The target is the MoaB/Mog domain-containing protein from Thermocladium.

Target sequence: MFKPSHESPRVEPVFGILIISDSRFRQYLNEGNYGDESGSAAMELLHGVGRTYNPVLVPNNPDSIRGAIATLQSMGANVIITIGGTGVGKRDITVDVVGKLCDKRVDGFGEAFRRLSEAELGPHAFMSRACACVVGDSIIFCLPGSPGAVKLAINSLIKPVILHLLGELIR

Starting nanobody, numbered sequentially rather than by an antibody scheme: QVQLQESGGGLVQAGGSLRLSCAASGSIGEDDALGWYRQAPGKQRELVAVIQFNTPYIADSVKGRFTISRDNAKNTVYLQMDSLRPEDTAVYYCNALVQPYKPSAYWGQGTQVTVSS

Here is the predicted structure of the unmutated complex.
């Protein structure tokens, strides 16, 4: 007896935003609060795409980054956007920490991001280690710290594909 | 909305100890940054100590004398203040950076610590 296949369940995006910044954390330590342009830009751009939590701030500390990712996953975030720590400096550890958690690399994201970034940055675009990784039931996008980089990644790469990508993760 | 209530302040002799407590009205999690700031008369408010993910960040002026800890089951952060000096006299404010919520920071009403010589 033939049965038509059920369509894949629609997977609603739930966005976590993780700001990884020694300078923002030092601002909090000095002032009891901090300013945030890139996380705010991400929230605004994701409006109407899915539920989006307000940003979590951590310094460049491996345990804090892992802890924040785990917390966001426990809250139901299936898309996590990290902001900061994608360069080649000693303190730029985000890609390395996420890389150790990574079940599957989505190399095409980083390639596309750098290609699009060349329009503004020229050859400096290759200095970013921006990437995407599947970790458990979540996709993690690691972005540079600038609002411009966040806007480029979300508008040109993440929003156009995120519903399809999440459906593929659970297939 | 988080409300913070400090306790444990008071008058103490130089060289003595006090333990401040700050109870939060809701659950606090590992990703929250919880801490203590102080303000002496006529001075700007300054960092004393903050803890996030069980990692303490302690101001140089009190390092070695003050310890911060948290008890998530009681929704409480503690400041253990040892070897107190007259210059530690200030109003001590509890602070929480509650994540991922907005507004991002909450302050307690403050508790007075007075260290007599």
């Amino acid at each position: 007896m033939f049965k038509p296949s059920h369509e894949s369940p629609r997977v609603e995006p739930v966005f976590g935003i993780l700001i990884i910044s020694d300078s923002r954390f030092r601002q909090y330590l000095n002032e009891g609060n901090y300013g945030d342009e890139s996380g705010s830009a991400a929230m605004e751009l994701l409006h109407g795409v899915g539920r989006t939590y307000n940003p979590v701030l951590v310094p460049n500390n491996p345990d804090s980054i892992r802890g924040a990712i785990a917390t966001l996953q426990s809250m139901g975030a299936n898309v996590i956007i990290t902001i900061g720590g994608t360069g080649v400096g000693k303190r730029d550890i985000t890609v390395d920490v996420v890389g150790k958690l990574c079940d599957k690399r989505v190399d095409g994201f980083g390639e596309a991001f750098r290609r699009l970034s060349e329009a503004e940055l020229g050859p400096h675009a290759f200095m970013s280690r921006a990437c995407a990784c599947v970790v458990g039931d979540s996709i993690i996008f690691c972005l540079p710290g600038s609002p411009g980089a966040v806007k480029l990644a979300i508008n040109s790469l993440i929003k156009p594909v995120i519903l399809h990508l999440l459906g593929e993760l659970i297939r | 909305q988080v409300q913070l209530q400090e306790s444990g302040g008071g008058l103490v002799q130089a060289g003595g100890s006090l333990r401040l407590s700050c109870a939060a009205s809701g659950s606090i999690g590992e990703d929250d940054a919880l801490g203590w700031y102080r303000q002496a008369p006529g001075k700007q408010r300054e960092l004393v100590a903050v803890i996030q993910f069980n990692t303490p960040y302690i101001a140089d002026s009190v390092k070695g004398r003050f310890t911060i800890s948290r008890d998530n089951a009681k929704n409480t952060v503690y400041l253990q203040m040892d070897s107190l000096r007259p210059e530690d006299t200030a109003v001590y404010y509890c602070n929480a950076l509650v994540q991922p919520y907005k507004p991002s920071a909450y302050w307690g009403q403050g508790t007075q610590v007075t260290v007599s010589s």

All structures and effects on binding here are a model's predictions, not measurements.

## Variant 1: F53I/N95D/P100V

In the starting design, the first template, binder F53 lay against the target's S64, G67 and A68. N95 hydrogen-bonded to target Y28 and G32, and P100 met target Y53, N54 and M75. With F53I/N95D/P100V in place, the binder was predicted to fall far short of the template. It docked differently, with V100 on target F25, Y28 and L57, while I53 and D95 found no stable partners. Disturbing three anchors together probably cost the original fit.

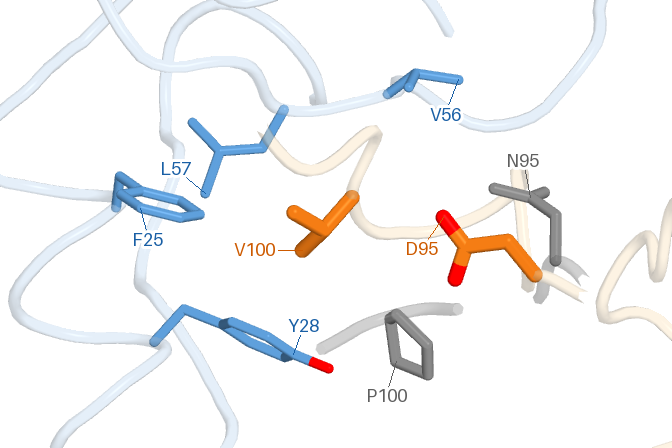
P100V and N95D near target F25, Y28, V56 and L57, with old side chains gray, new ones orange and target residues blue. These views use one predicted model apiece and draw its polar contacts as dashes; the discussion ignores those that don't recur across predictions.

## Variant 2: Y57I/P100E/A105S

Binder Y57 rested on target F25 and L29, P100 on the patch around target N54, and A105 on target N33. What Y57I/P100E/A105S did, in the model, was sharply reduce binding. The binder shifted: I57 met target F25 and P59, while E100 and S105 only grazed the surface. Glutamate may suit proline's partly nonpolar site poorly.

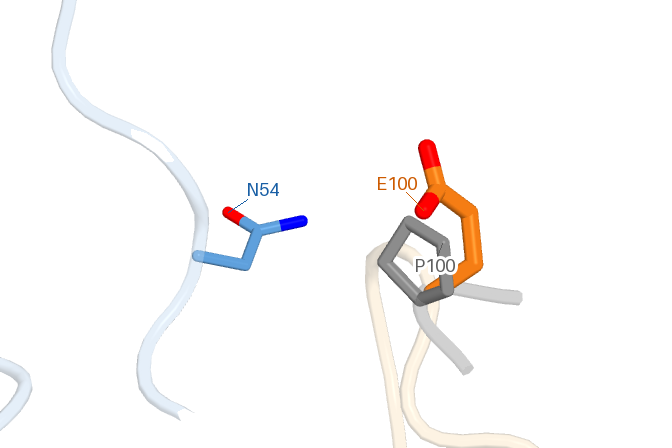
P100E beside target N54.

## Variant 3: Y57L/L97W/A105Y

Binder L97 contacted target Y28 and Y34, Y57 covered target F25 and L29, and A105 touched target N33. The Y57L/L97W/A105Y variant was predicted to be much less able to bind. No reliable placement emerged, though two added aromatics could have crowded the CDR3 loop.

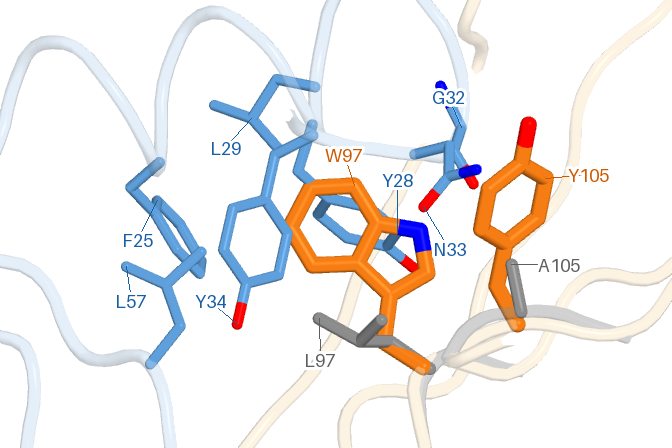
L97W and A105Y overlaid on the template's pose near target Y28, N33 and Y34.

## Variant 4: L34I/V50L/P100A

Binder L34 brushed target Y28, V50 sat against target Y28 and L29, and P100 adjoined target N54. In the L34I/V50L/P100A variant, the modelled interaction was greatly weakened. Its docking was uncertain, but alanine offers less packing surface than proline, and leucine might have overfilled valine's space.

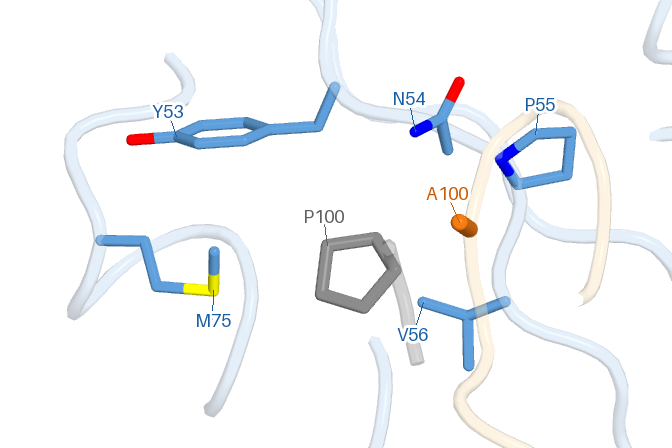
P100A overlaid on the template's pose near target Y53, N54 and M75.

## Variant 5: G29S/Y57E/Y101F

Binder G29 had no lasting contact, Y101 skimmed target N54, and Y57 covered target F25 and L29. Against the target, G29S/Y57E/Y101F was predicted to perform far worse than the template. The model could not place it convincingly. A carboxylate facing two hydrophobic residues is a plausible culprit.

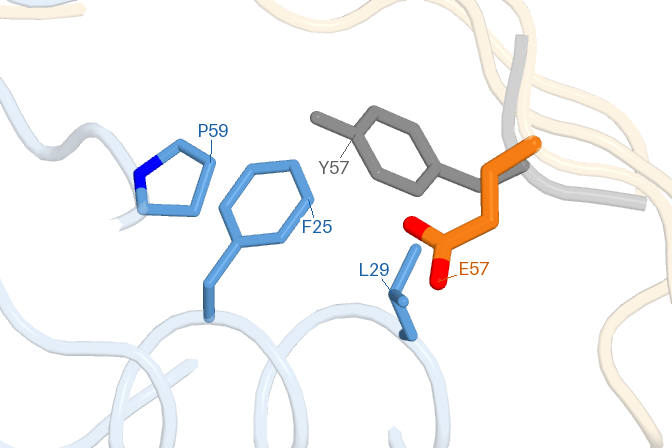
Y57E overlaid on the template's pose near target F25, L29 and P59.

## Variant 6: L34N/L97F

Both binder leucines reached target Y28, L34 only marginally, and L97 also met target Y34. Following L34N/L97F, the computed complex was much less stable. No dependable geometry explained this, although position 34 usually faces a nanobody's core, where asparagine would fit poorly.

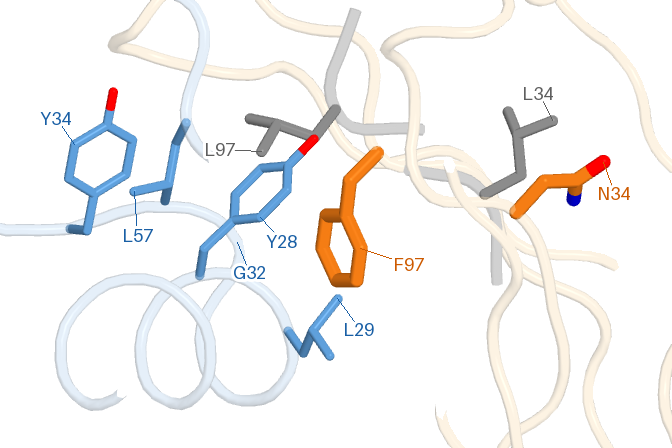
L97F and L34N near target Y28, L29 and Y34.

## Variant 7: Y57I/P100E/S104A

Binder S104 had no consistent partner, while Y57 lay on target F25 and L29 and P100 beside target N54. With Y57I/P100E/S104A in place, the binder was predicted to badly underperform the template. It shifted much as variant 2 had, again losing the hydrogen bonds from binder A33 and Y37 to target Y28. The repetition implicates the shared Y57I/P100E pair without separating the two.

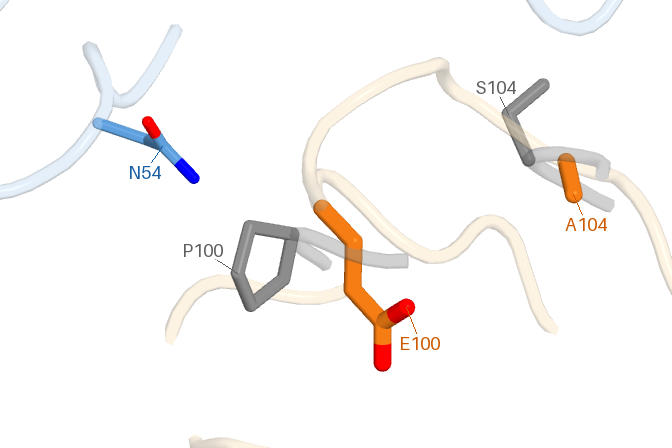
P100E, from the variant carrying S104A, beside target N54.

## Variant 8: Y57M/Q99I

Binder Q99 lay along target V56 and L57, hydrogen-bonding to the latter's backbone, and Y57 covered target F25 and L29. What Y57M/Q99I did was steeply lower predicted binding. The placement was unreliable, but isoleucine lacks glutamine's hydrogen-bonding amide, and methionine lacks tyrosine's flat ring.

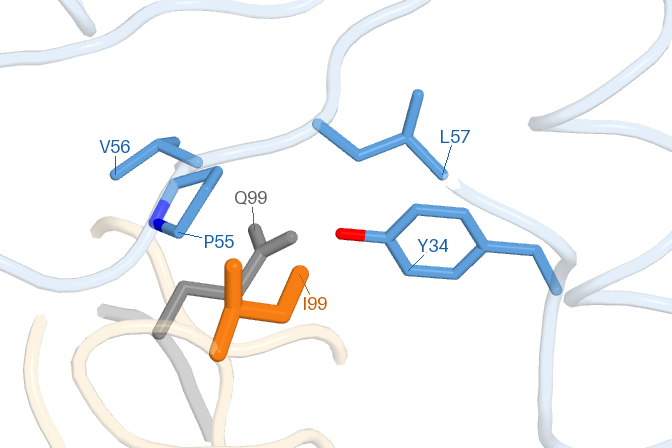
Q99I near target P55, V56 and L57.

## Variant 9: L97A/Y101F

Binder L97 touched target Y28 and Y34, while Y101 hardly reached target N54. The L97A/Y101F variant was expected to be far less able to bind. No trustworthy arrangement emerged. Alanine may be too short to reach the target's tyrosines, though Y101F could also have contributed.

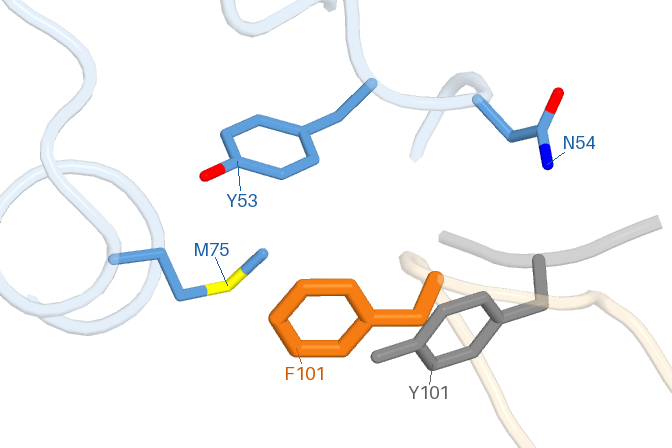
Y101F near target Y53, N54 and M75.

## Variant 10: T55Y/L97K/P100L

Binder T55 made no persistent contact, L97 met target Y28 and Y34, and P100 met target Y53, N54 and M75. In the T55Y/L97K/P100L variant, the predicted interaction was greatly strengthened, and this became the template.

Y55 reached target P59 and N61, and K97 lay against target Y28 and L29. L100 packed on target V56 and M75 and formed a backbone-to-backbone hydrogen bond with target N54, which binder Y101 now bonded too. Unlike proline, leucine has a backbone NH to donate. That and the wider packing may have outweighed the hydrogen bonds lost from binder A33 and Y37 to target Y28, though no mutation was isolated.

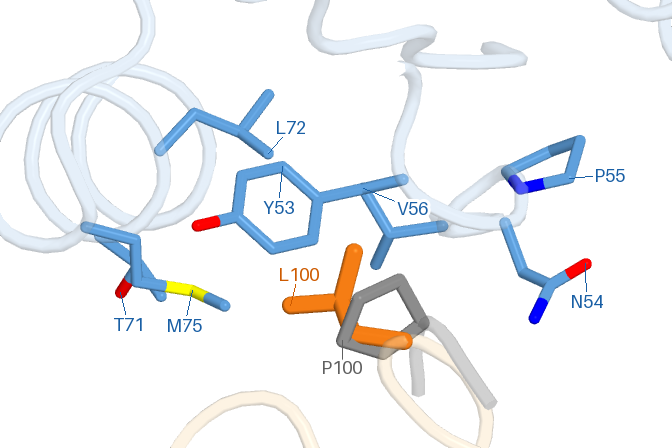
P100L among target N54, V56, L72 and M75.

## Variant 11: Q52D/Q99W/L100T

Binder Q52 and Q99 both hydrogen-bonded to the backbone of target L57, and L100 held target N54, V56 and M75. Against the target, Q52D/Q99W/L100T was predicted to do far worse than the new template. Its position was unresolved, but short aspartate and bulky tryptophan seem unlikely to reproduce the glutamines' bonds.

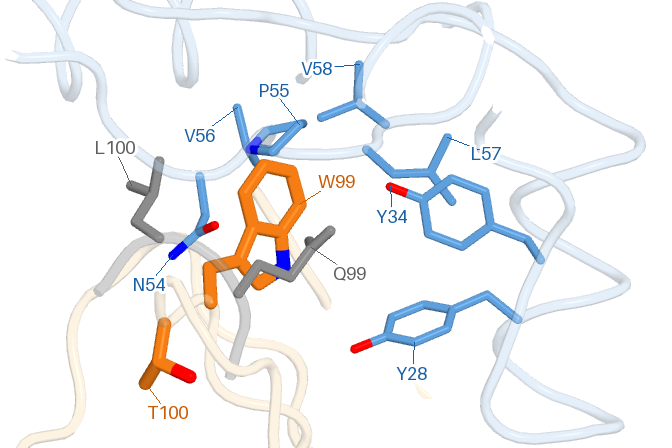
Q99W and L100T overlaid on the template's pose near target N54, V56 and L57.

## Variant 12: D31T/L100Y

Binder D31 touched target T71, and L100 sat against target V56 and M75. Following D31T/L100Y, the modelled complex was far less stable. T31 met target V56, Y100 had no stable contact, and binder Y101 and P103 lost their packing. Tyrosine was perhaps too large for leucine's site and displaced the loop.

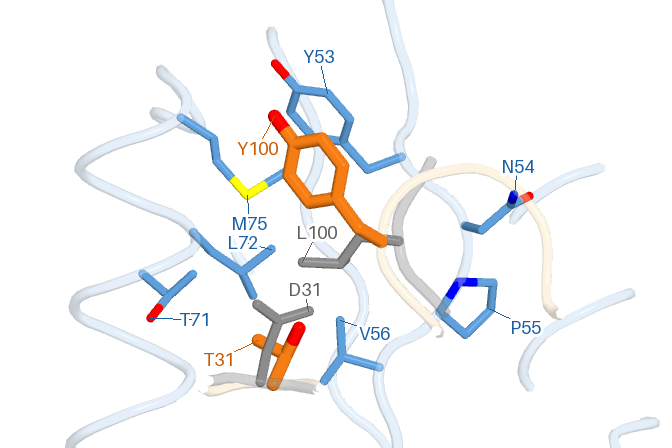
L100Y and D31T near target N54, V56, T71 and M75.

## Variant 13: F53L/Y101D/P103I

Binder F53 spanned target V58, S64, G67 and A68, Y101 rested on target Y53 and M75, and P103 on target N54. With F53L/Y101D/P103I in place, the binder was predicted to underperform the template. It docked differently, with L53 on target Y53 and M75 and both D101 and I103 disengaged. Aspartate probably could not replace the ring's hydrophobic packing.

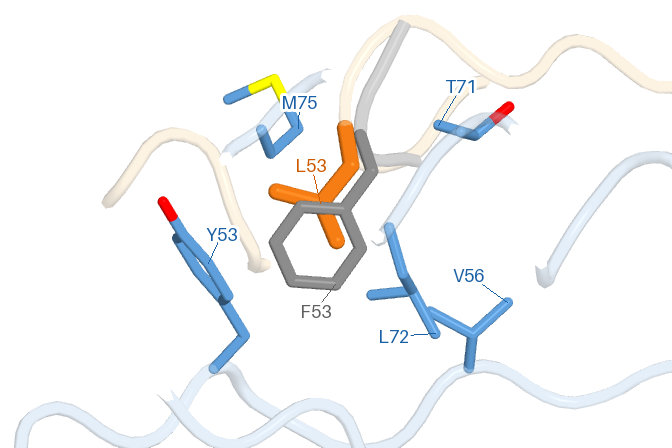
F53L near target Y53, V56 and M75.

## Variant 14: V50H/Y57F/P103D

Binder V50 touched target L29, Y57 met target F25, R26 and L29, and P103 met target N54. What V50H/Y57F/P103D did was reduce computed binding. In an altered orientation, H50 met target Y28, F57 kept target F25 and L29, and D103 grazed target N33. Since the ring at 57 still packed, the two polar replacements may have mattered more.

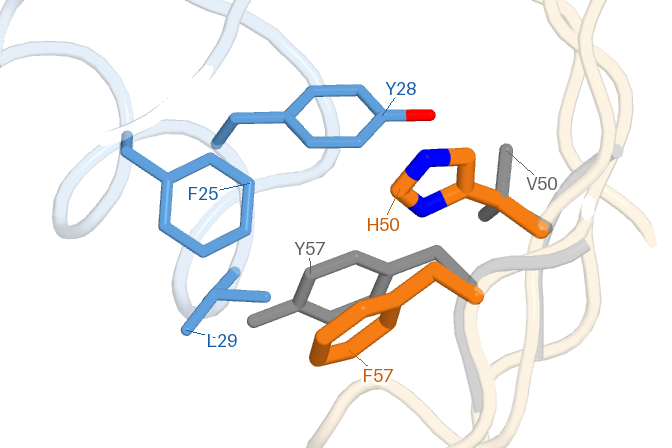
Y57F and V50H near target F25, Y28 and L29.

## Variant 15: A33I/Y101L

Binder A33 scarcely reached target L29, while Y101 packed on target Y53 and M75 and bonded to target N54 through its backbone. The A33I/Y101L variant was predicted to be better able to bind, and became the template.

I33 packed against target F25, Y28 and L29, L101 retained the tyrosine's contacts, and binder L100 gained target L72, although Q52 and Q99 each lost some packing. Isoleucine plausibly filled a hydrophobic gap, but the improvement belongs to the pair.

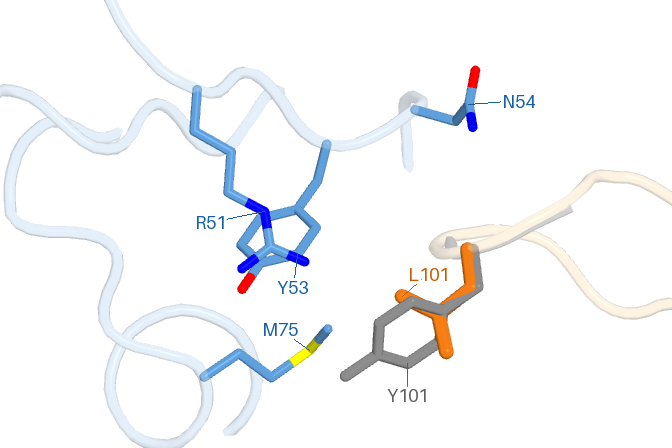
Y101L near target Y53, N54 and M75.

## Variant 16: Y57H/Q99L/L100E

Binder Y57 covered target F25, R26 and L29, Q99 bonded to target L57, and L100 packed on target V56, L72 and M75. In the Y57H/Q99L/L100E variant, the predicted interaction was severely weakened. H57 met target F25 and P59, L99 kept only target Y28, and E100 only target N54. Losing both hydrogen bonds and hydrophobic packing along this strand was the likely cost.

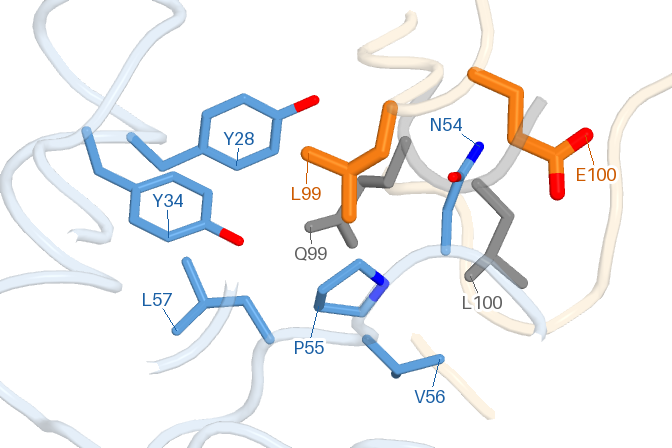
L100E and Q99L near target Y28, N54, V56 and L57.

## Variant 17: V50E/Y57L/K97F

Binder V50 and Y57 shared target L29, and K97 lay on target Y28. Against the target, V50E/Y57L/K97F was expected to fare much worse than the template. No credible docking emerged, though burying glutamate against a leucine would probably be costly.

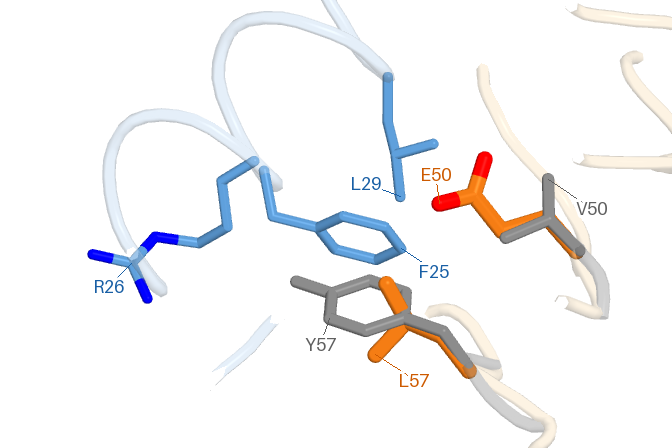
Y57L and V50E overlaid on the template's pose near target F25, R26 and L29.

## Variant 18: Y55N/L100G/L101P

Binder Y55 touched target P59 and N61, while L100 and L101 bonded to target N54 and shared target M75. Following Y55N/L100G/L101P, the predicted complex was much less stable. N55 hydrogen-bonded to target S64, but G100 and P101 reached only target N54, without hydrogen bonds. Glycine removes a side chain and proline a backbone NH, which probably loosened the loop's grip.

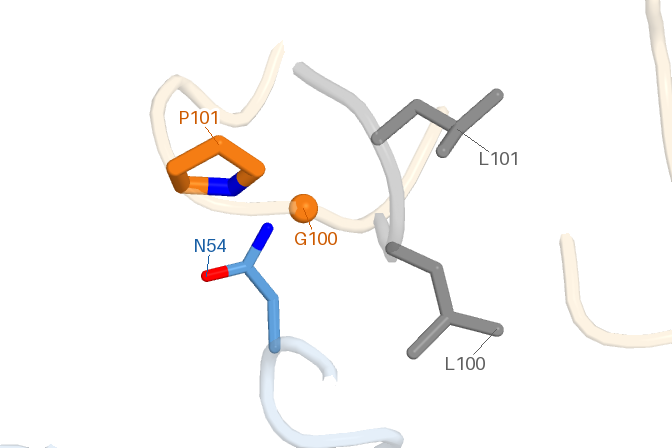
L100G and L101P beside target N54.

## What the predictions favor

The best design was variant 15, which carried A33I/T55Y/L97K/P100L/Y101L and was predicted to bind far better than the start.

Its sequence: QVQLQESGGGLVQAGGSLRLSCAASGSIGEDDILGWYRQAPGKQRELVAVIQFNYPYIADSVKGRFTISRDNAKNTVYLQMDSLRPEDTAVYYCNAKVQLLKPSAYWGQGTQVTVSS

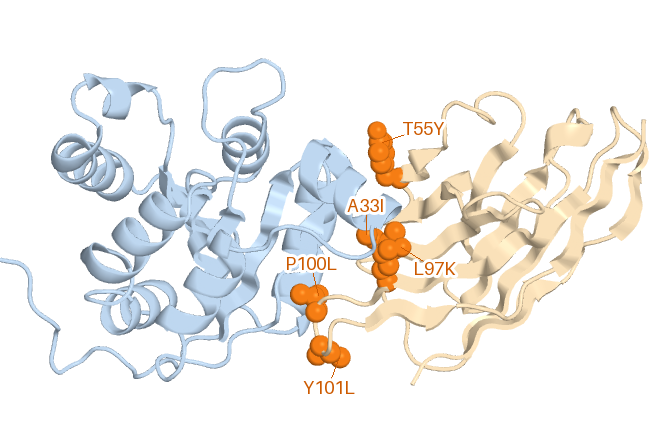
The whole final complex, with the target pale blue, the binder pale orange and side chains changed from the start as orange spheres.

Because mutations always came in groups, preferences at single positions remain inferences. On the target's F25, Y28 and L29, the predictions favor hydrophobic cover from binder I33, L47 and V50, with tyrosines at 37 and 57 and K97 lying against target Y28. They also favor aromatics at binder 53, on the helix from target S64 to T71, and at 55, on target P59 and N61.

Along the target's N54 to L57, they favor hydrogen bonds: binder glutamines 52 and 99 to the L57 backbone, and the backbone of binder 100 and 101 to N54. Leucines suit those last two positions, between them covering target Y53, V56, L72 and M75.

The predictions argue against acidic residues at binder 50, 57, 100 or 101, large aromatics at 97, 99 or 100, and very small residues at 97 or 100. Every variant that replaced binder F53, Y57 or Q99 fared worse in the model, so those are safest kept.